# Reading a Minibinder's Interface with a Phosphoesterase

The starting design is a 75-residue helical minibinder that rests its second and third helices against a phosphoesterase from Bacillales.

Target sequence: MKIGVLSDTHMRPTAGKLPDAVLKGLEGVDLILHAGDWTSPEIIEWVERIAPVESVAGNNDGPDIVKRFGYSKLIEAGGLTIGLVHGDRGRGRSTEQRALFTFQADNPDVIVFGHSHIPYSERIDGLLLFNPGSPWDKRWQPRYSFGLIETDGEKTEARHIFFDSRE

Starting binder sequence: QKKYSLSEWFEMLKNADPEEFERIKEAFKKQFMAENAQIAKEEGRDEGMEDLILESFRDRLGRFEWQIERLRAAQ

Predicted complex (target, then binder):
Amino acid sequence: MKIGVLSDTHMRPTAGKLPDAVLKGLEGVDLILHAGDWTSPEIIEWVERIAPVESVAGNNDGPDIVKRFGYSKLIEAGGLTIGLVHGDRGRGRSTEQRALFTFQADNPDVIVFGHSHIPYSERIDGLLLFNPGSPWDKRWQPRYSFGLIETDGEKTEARHIFFDSRE
Amino acid sequence: QKKYSLSEWFEMLKNADPEEFERIKEAFKKQFMAENAQIAKEEGRDEGMEDLILESFRDRLGRFEWQIERLRAAQ
């Protein structure tokens, strides 16, 4: 199973389309996870043309997105239990800690989060903690990014795809 | 003025006593704010960015403190 991972798109419809690198890199995925901060609801439709979307709201998302997706969820996909959260809320001094604390009672295989705009991948005691970075608003990162997770339910691998142009 | 990488800042914070920790933290903040303010300016995004950069600094420091705590717990 191939899972696309996006977060912190921070896009408006005036962008016209998703970056070509995103369209190419997500081609043929079975599911897309989005960890929040879309920020325009119209962008959800652009991503849904690629594959089915599971998402949560971020701190910059409006009430319609919050109502549609909520702030956190557990997803069953590819034999995995996946925690999905933005990482802006709750206990913890860092985004990573807040993501971890959100699911501390659930024992997921993977936590996907966003908020920091920083690509991150760490395995902690069998748990994969993953932030795809941002494909549109890289802040202080040298490159834009998104993620891919591939799994057969026993082996799970996650990687970032980095790119330089939003066109 | 000497600039340090993120991993050098982490090592200095990890090895510091409480008084050194506060001095190193302030030096780290100064470099982090200046470097990221320059990146933002080069990208034409300098308006209103100081608060976002400060939030990013606080988040990075929090990750370093968490990493230090995990390393100490493993000993």
């Amino acid at each position: 199973m191939k899972i696309g991972v996006l977060s912190d798109t921070h896009m408006r419809p005036t962008a016209g389309k998703l970056p070509d690198a995103v369209l190419k890199g997500l081609e043929g995925v079975d599911l897309i996870l989005h960890a929040g901060d879309w920020t325009s609801p119209e962008i959800i439709e652009w991503v849904e043309r690629i594959a089915p979307v599971e998402s949560v709201a971020g701190n910059n998302d409006g009430p319609d997105i919050v109502k549609r997706f909520g702030y956190s969820k557990l997803i069953e996909a590819g034999g995995l239990t996946i925690g999905l959260v933005h990482g802006d809320r709750g206990r913890g001094r860092s985004t990573e800690q807040r993501a971890l604390f959100t699911f501390q009672a659930d024992n997921p295989d993977v936590i996907v989060f966003g908020h920091s705009h920083i690509p991150y991948s760490e395995r902690i005691d069998g748990l994969l903690l993953f932030n795809p970075g941002s494909p549109w608003d890289k802040r202080w990162q040298p490159r834009y990014s998104f993620g891919l997770i591939e799994t057969d339910g026993e082996k799970t691998e996650a990687r970032h795809i980095f790119f330089d142009s939003r066109e | 003025q000497k600039k340090y990488s993120l991993s050098e800042w982490f090592e200095m914070l990890k090895n510091a006593d409480p008084e050194e920790f506060e001095r190193i933290k302030e030096a780290f903040k100064k470099q982090f704010m200046a470097e990221n303010a320059q990146i933002a300016k080069e990208e034409g995004r300098d308006e209103g960015m100081e608060d976002l950069i400060l939030e990013s600094f606080r988040d990075r420091l929090g990750r370093f403190e968490w990493q230090i705590e995990r390393l100490r717990a493993a000993q």

Both helices gather around Trp140, in a target loop that also carries Asp137, Lys138 and Arg139. Helix 3 continues across a second target patch, which includes Arg93 through Arg98, Leu100 and nearby strand residues.

All structures and outcomes here come from computation, not from measurement. Each variant mutates the incumbent, the best binder so far, and is compared with it.

## 1. S56D

Problem: Explain what S56D, in helix 3, does to binding.

Solution: It enhances predicted binding. Aspartate keeps serine's hydrogen bond and packing with target Trp140 and adds a salt bridge to target Arg139. That new charge pair probably supplies the gain. This variant becomes the incumbent.

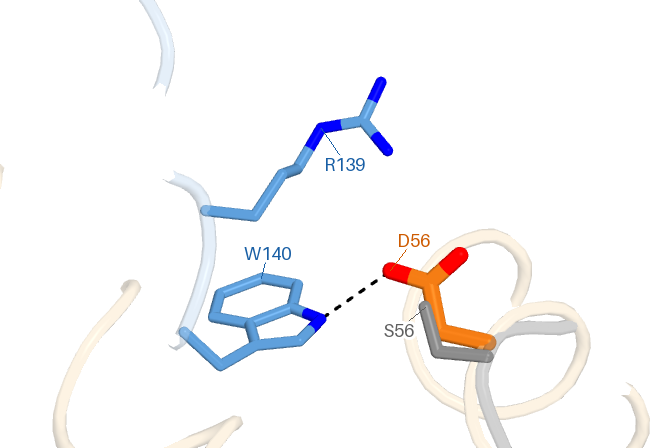
S56D beside target Arg139 and Trp140, with the old side chain gray, the new one orange and target residues blue. In every panel, a dashed line is a polar contact in that particular model; only those that persist from model to model count as bonds in the text.

## 2. N36F

Problem: Does N36F, in helix 2, improve binding?

Solution: No, the prediction is a regression. Both asparagine and phenylalanine lie against target Trp140, so the ring gains no new partner. Binder Arg63 loses contact with target Tyr120, but the contacts offer no clear cause.

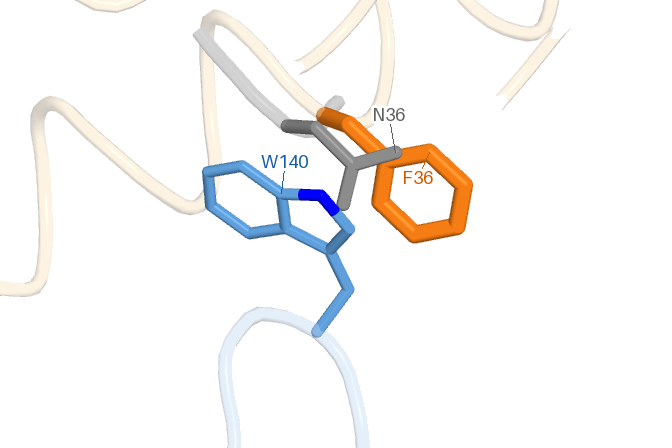
N36F beside target Trp140.

## 3. D59N

Problem: Tighter or looser binding after D59N, in helix 3?

Solution: Much looser, as modelled. Aspartate touches target Ser94, hydrogen-bonds to the backbone and side chain of target Thr95, and pairs with target Arg98. Asparagine gives up all of this and rests against target Ser116. New packing elsewhere does not compensate, suggesting that the carboxylate anchors this polar network despite the like charge of nearby target Glu96.

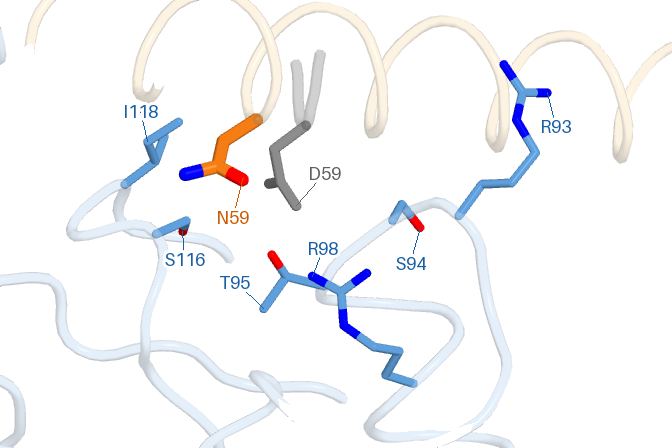
D59N with target Arg93, Ser94, Thr95, Arg98, Ser116 and Ile118.

## 4. L52E

Problem: Would L52E, in helix 3, cost the binder grip?

Solution: Yes, its predicted grip loosens sharply. Leucine lies against target Arg139, whereas glutamate hardly reaches it and forms no salt bridge. Binder Glu43 also loses its bridge to target Lys138, and binder Glu65 its packing against target Arg93. Nonpolar contact seems more useful here than an opposite charge.

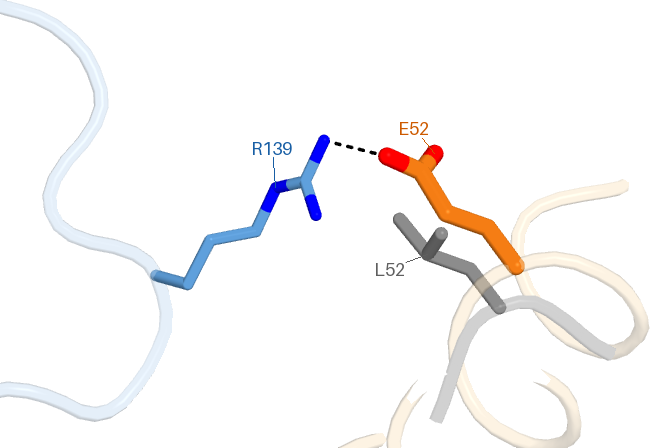
L52E beside target Arg139.

## 5. Q38E/E43Q

Problem: How does Q38E/E43Q, in helix 2, affect binding?

Solution: It enhances computed binding. Binder position 38 has no lasting target contact in either form. Position 43 trades a salt bridge with target Lys138 for a hydrogen bond to the backbone of target Arg139. Binder Ala40 now meets target Trp140, and binder Asp59 gains packing against target Thr95. The binder may sit more snugly, though neither mutation is tested alone. Both carry forward.

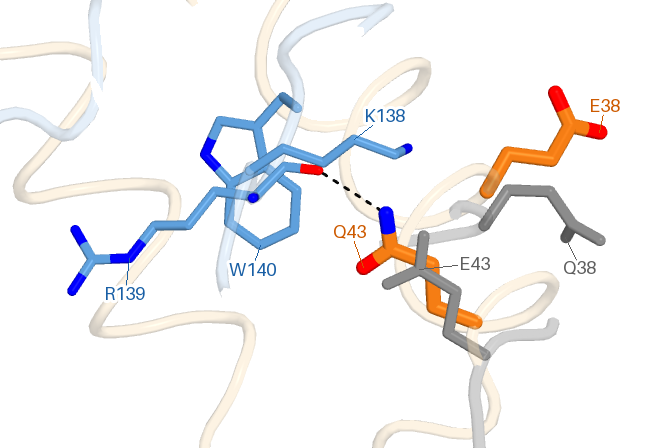
Q38E/E43Q with target Lys138, Arg139 and Trp140.

## 6. I53V

Problem: Is I53V, in helix 3, an improvement?

Solution: No, it is a large predicted regression. Valine still touches target Trp140, while binder Asp59 loses its packing against target Thr95. Being one carbon shorter than isoleucine, valine may fill the space beside the indole ring less well.

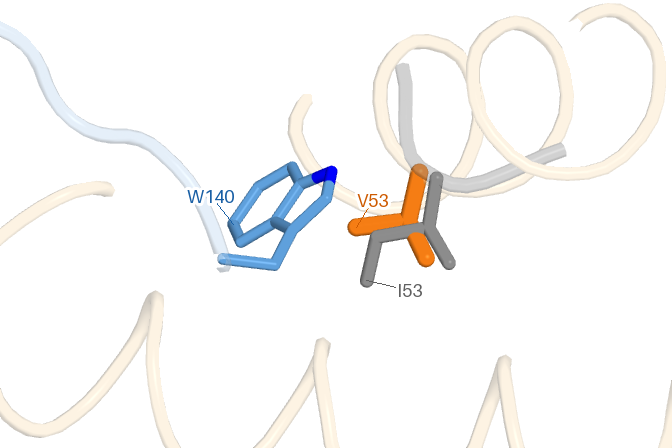
I53V beside target Trp140.

## 7. A40F

Problem: Does A40F, in helix 2, make binding tighter or looser?

Solution: Far looser, by prediction. Alanine touches target Trp140, and phenylalanine reaches target Arg139 as well, but binder Glu65 loses its packing against target Arg93. The bulky ring may crowd the loop and shift the binder, so an added contact need not mean a better fit.

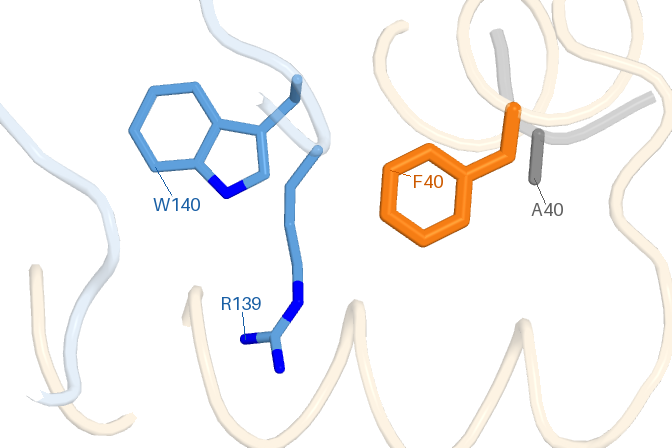
A40F beside target Arg139 and Trp140.

## 8. D56I/R70V

Problem: If D56I/R70V were made in helix 3, would the binder lose grip?

Solution: Yes, a severe loss is predicted, and the variant cannot be reliably placed on the target. In the incumbent, Asp56 bonds with target Arg139 and Trp140, while Arg70 pairs with target Glu122 and touches target Ile124. Nonpolar replacements cannot supply the polar bonds, but each mutation's share of the loss is unknown.

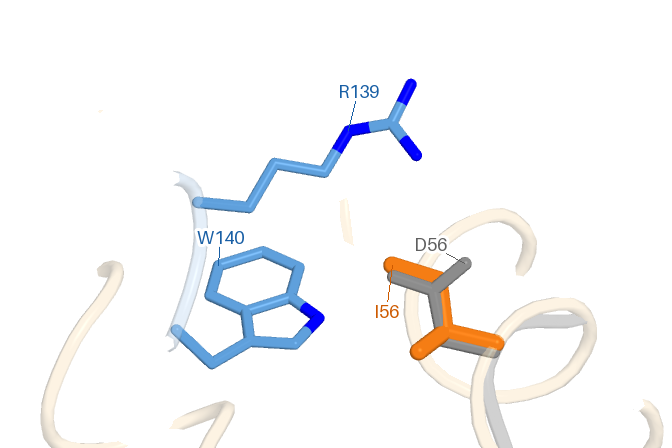
D56I with target Arg139 and Trp140, the variant overlaid on the incumbent's pose.

## 9. I53W/R58Y

Problem: Explain the effect of I53W/R58Y, in helix 3.

Solution: It greatly impairs predicted binding and leaves the binder's placement uncertain. Binder Ile53 sits against target Trp140 in the incumbent, and Arg58 only grazes target Arg93. Tryptophan may be too large for the first site, although the tyrosine could also contribute.

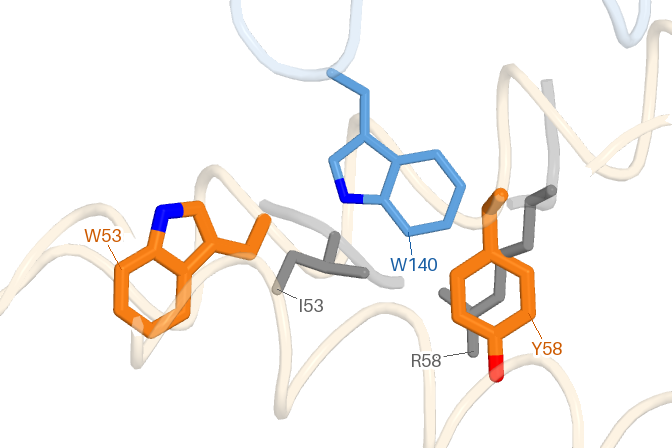
I53W/R58Y with target Trp140.

## 10. R60Q

Problem: Does R60Q, in helix 3, represent an improvement?

Solution: Yes, predicted binding improves. Arginine and glutamine both merely brush target Ile118, and binder Arg63 loses contact with target Tyr120, so the contacts do not explain the gain. Removing a positive charge might help at this arginine-rich target site. R60Q joins the incumbent.

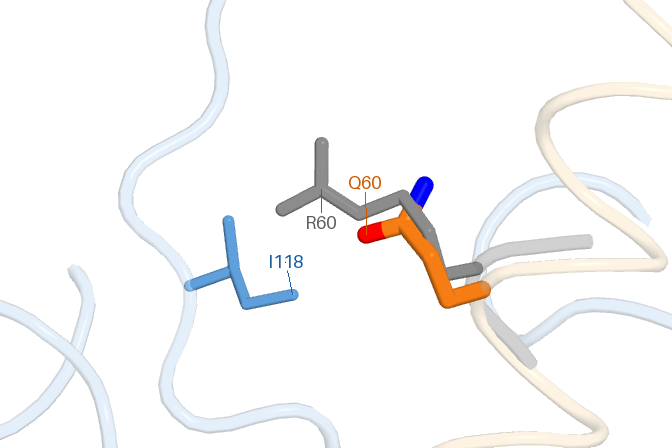
R60Q beside target Ile118.

## 11. W66Y

Problem: Tighter or looser after W66Y, in helix 3?

Solution: Much looser, as computed. Tryptophan spans target Glu96, Gln97, Leu100 and Ile124, whereas tyrosine retains only Gln97 and Leu100. The smaller ring apparently covers too little of this partly nonpolar surface.

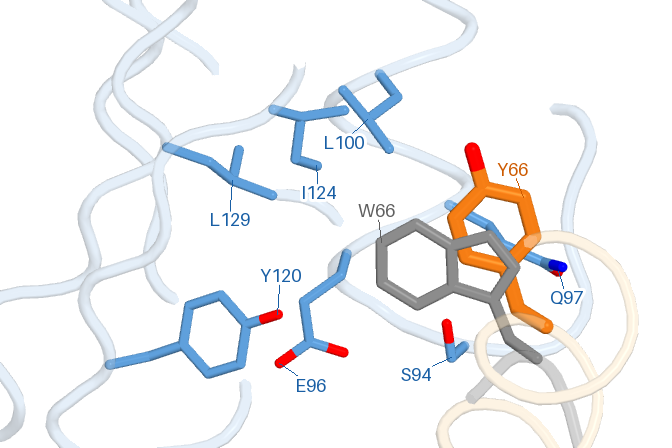
W66Y with target Ser94, Glu96, Gln97, Leu100, Tyr120, Ile124 and Leu129.

## 12. I39M/I53V

Problem: Would I39M/I53V, spanning helices 2 and 3, loosen the binder's grip?

Solution: Yes, its grip is expected to loosen. Methionine keeps isoleucine's contact with target Trp140, but binder Val53 has no stable partner, and binder Ala40 loses touch with that ring. Since I53V alone is harmful, valine is the likelier cause.

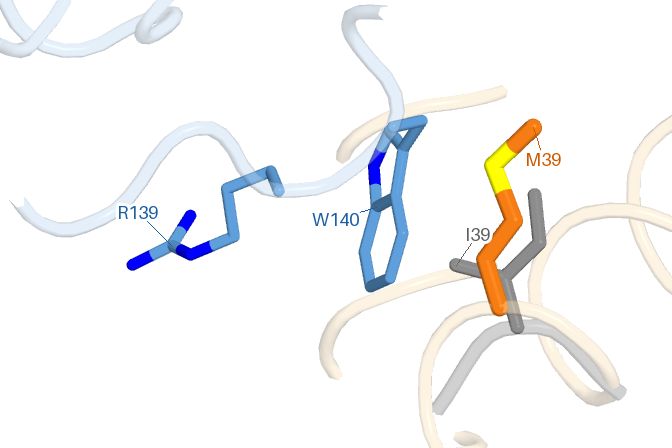
I39M beside target Arg139 and Trp140.

## 13. D56Y/R63F

Problem: What does D56Y/R63F, in helix 3, do to binding?

Solution: It severely impairs modelled binding, with no dependable bound arrangement. The mutations remove the charges that pair binder Asp56 with target Arg139 and binder Arg63 with target Glu96. Lost salt bridges or added aromatic bulk at either position could be responsible.

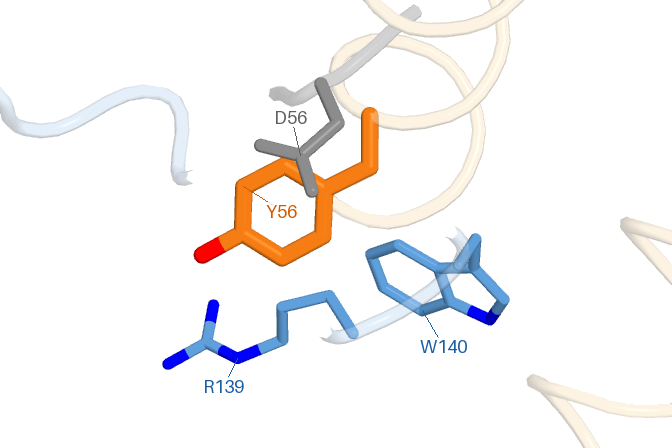
D56Y beside target Arg139 and Trp140.

## 14. N36I/Q43E

Problem: Is binding improved by N36I/Q43E, in helix 2?

Solution: No, a regression is predicted. Isoleucine touches target Trp140 as asparagine does. Glutamate regains the bridge to target Lys138 but gives up the backbone bond to target Arg139, and binder Ile53 loses contact with target Trp140. This fits a preference for glutamine, though N36I clouds the comparison.

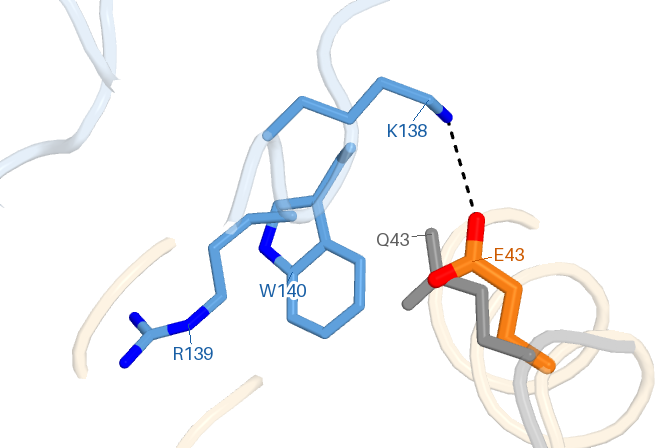
Q43E with target Lys138, Arg139 and Trp140.

## 15. E69K

Problem: Is binding tighter or looser with E69K, in helix 3?

Solution: Neither, really: predicted binding is about the same. Glutamate's salt bridge to target Arg93 disappears, and lysine finds no lasting partner. The bridge seems dispensable, perhaps because binder Glu65 also pairs with that arginine. The incumbent keeps Glu69.

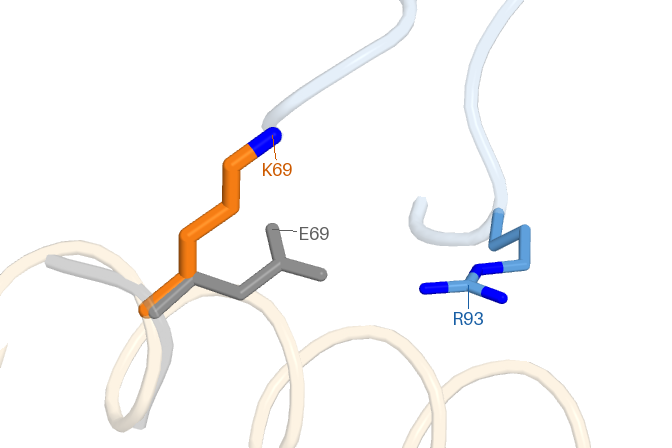
E69K beside target Arg93.

## 16. D56S/D59N

Problem: Would the binder lose grip with D56S/D59N, in helix 3?

Solution: Yes, its predicted grip weakens greatly, and no trustworthy placement emerges. The binder gives up the charges that pair with target Arg139 and Arg98. Serine and asparagine each fare worse than aspartate in the earlier single comparisons, so both plausibly contribute.

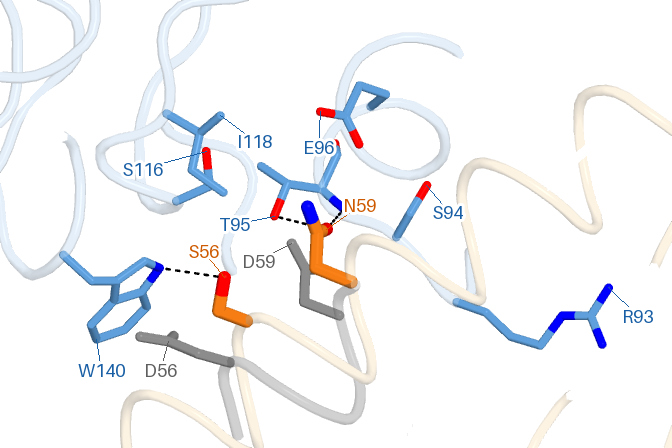
D56S/D59N with target Arg93, Ser94, Thr95, Glu96, Ser116, Ile118 and Trp140.

## The resulting design

The best design overall carries Q38E/E43Q/S56D/R60Q. It is predicted to bind far better than the start, with a confidently modelled interface.

Final binder sequence: QKKYSLSEWFEMLKNADPEEFERIKEAFKKQFMAENAEIAKEQGRDEGMEDLILEDFRDQLGRFEWQIERLRAAQ

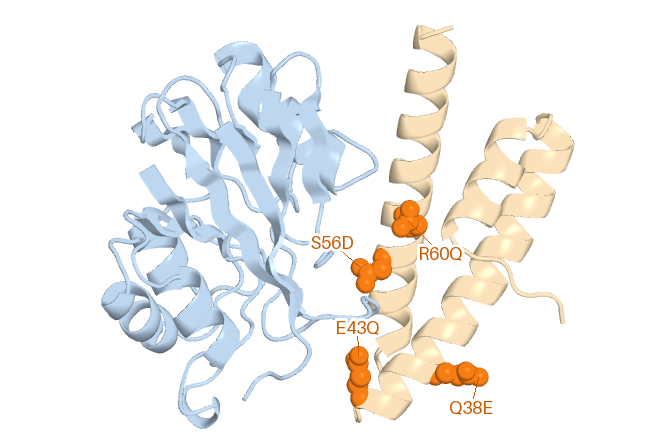
The final complex, with the target pale blue, the binder pale orange and side chains that differ from the start as orange spheres.

## What this target wants

Around target Trp140 and Arg139, the predictions favor close packing from binder Asn36, Ile39, a small Ala40, Leu52 and Ile53. They favor aspartate at binder position 56, where it engages both target residues. Glutamine is preferred at binder position 60 and probably at 43, where it reaches the loop's backbone.

At the second patch, they favor binder Asp59 for target Thr95 and Arg98, and the broad ring of binder Trp66 for the surface around target Leu100 and Ile124. Binder Arg63, Glu65 and Arg70 add salt bridges whose individual worth is untested, while Glu69 appears replaceable.

The changes to avoid in the binder, by these predictions, are phenylalanine at 36 or 40, glutamate at 52, smaller side chains at 53 or 66, and loss of the negative charge at 56 or 59.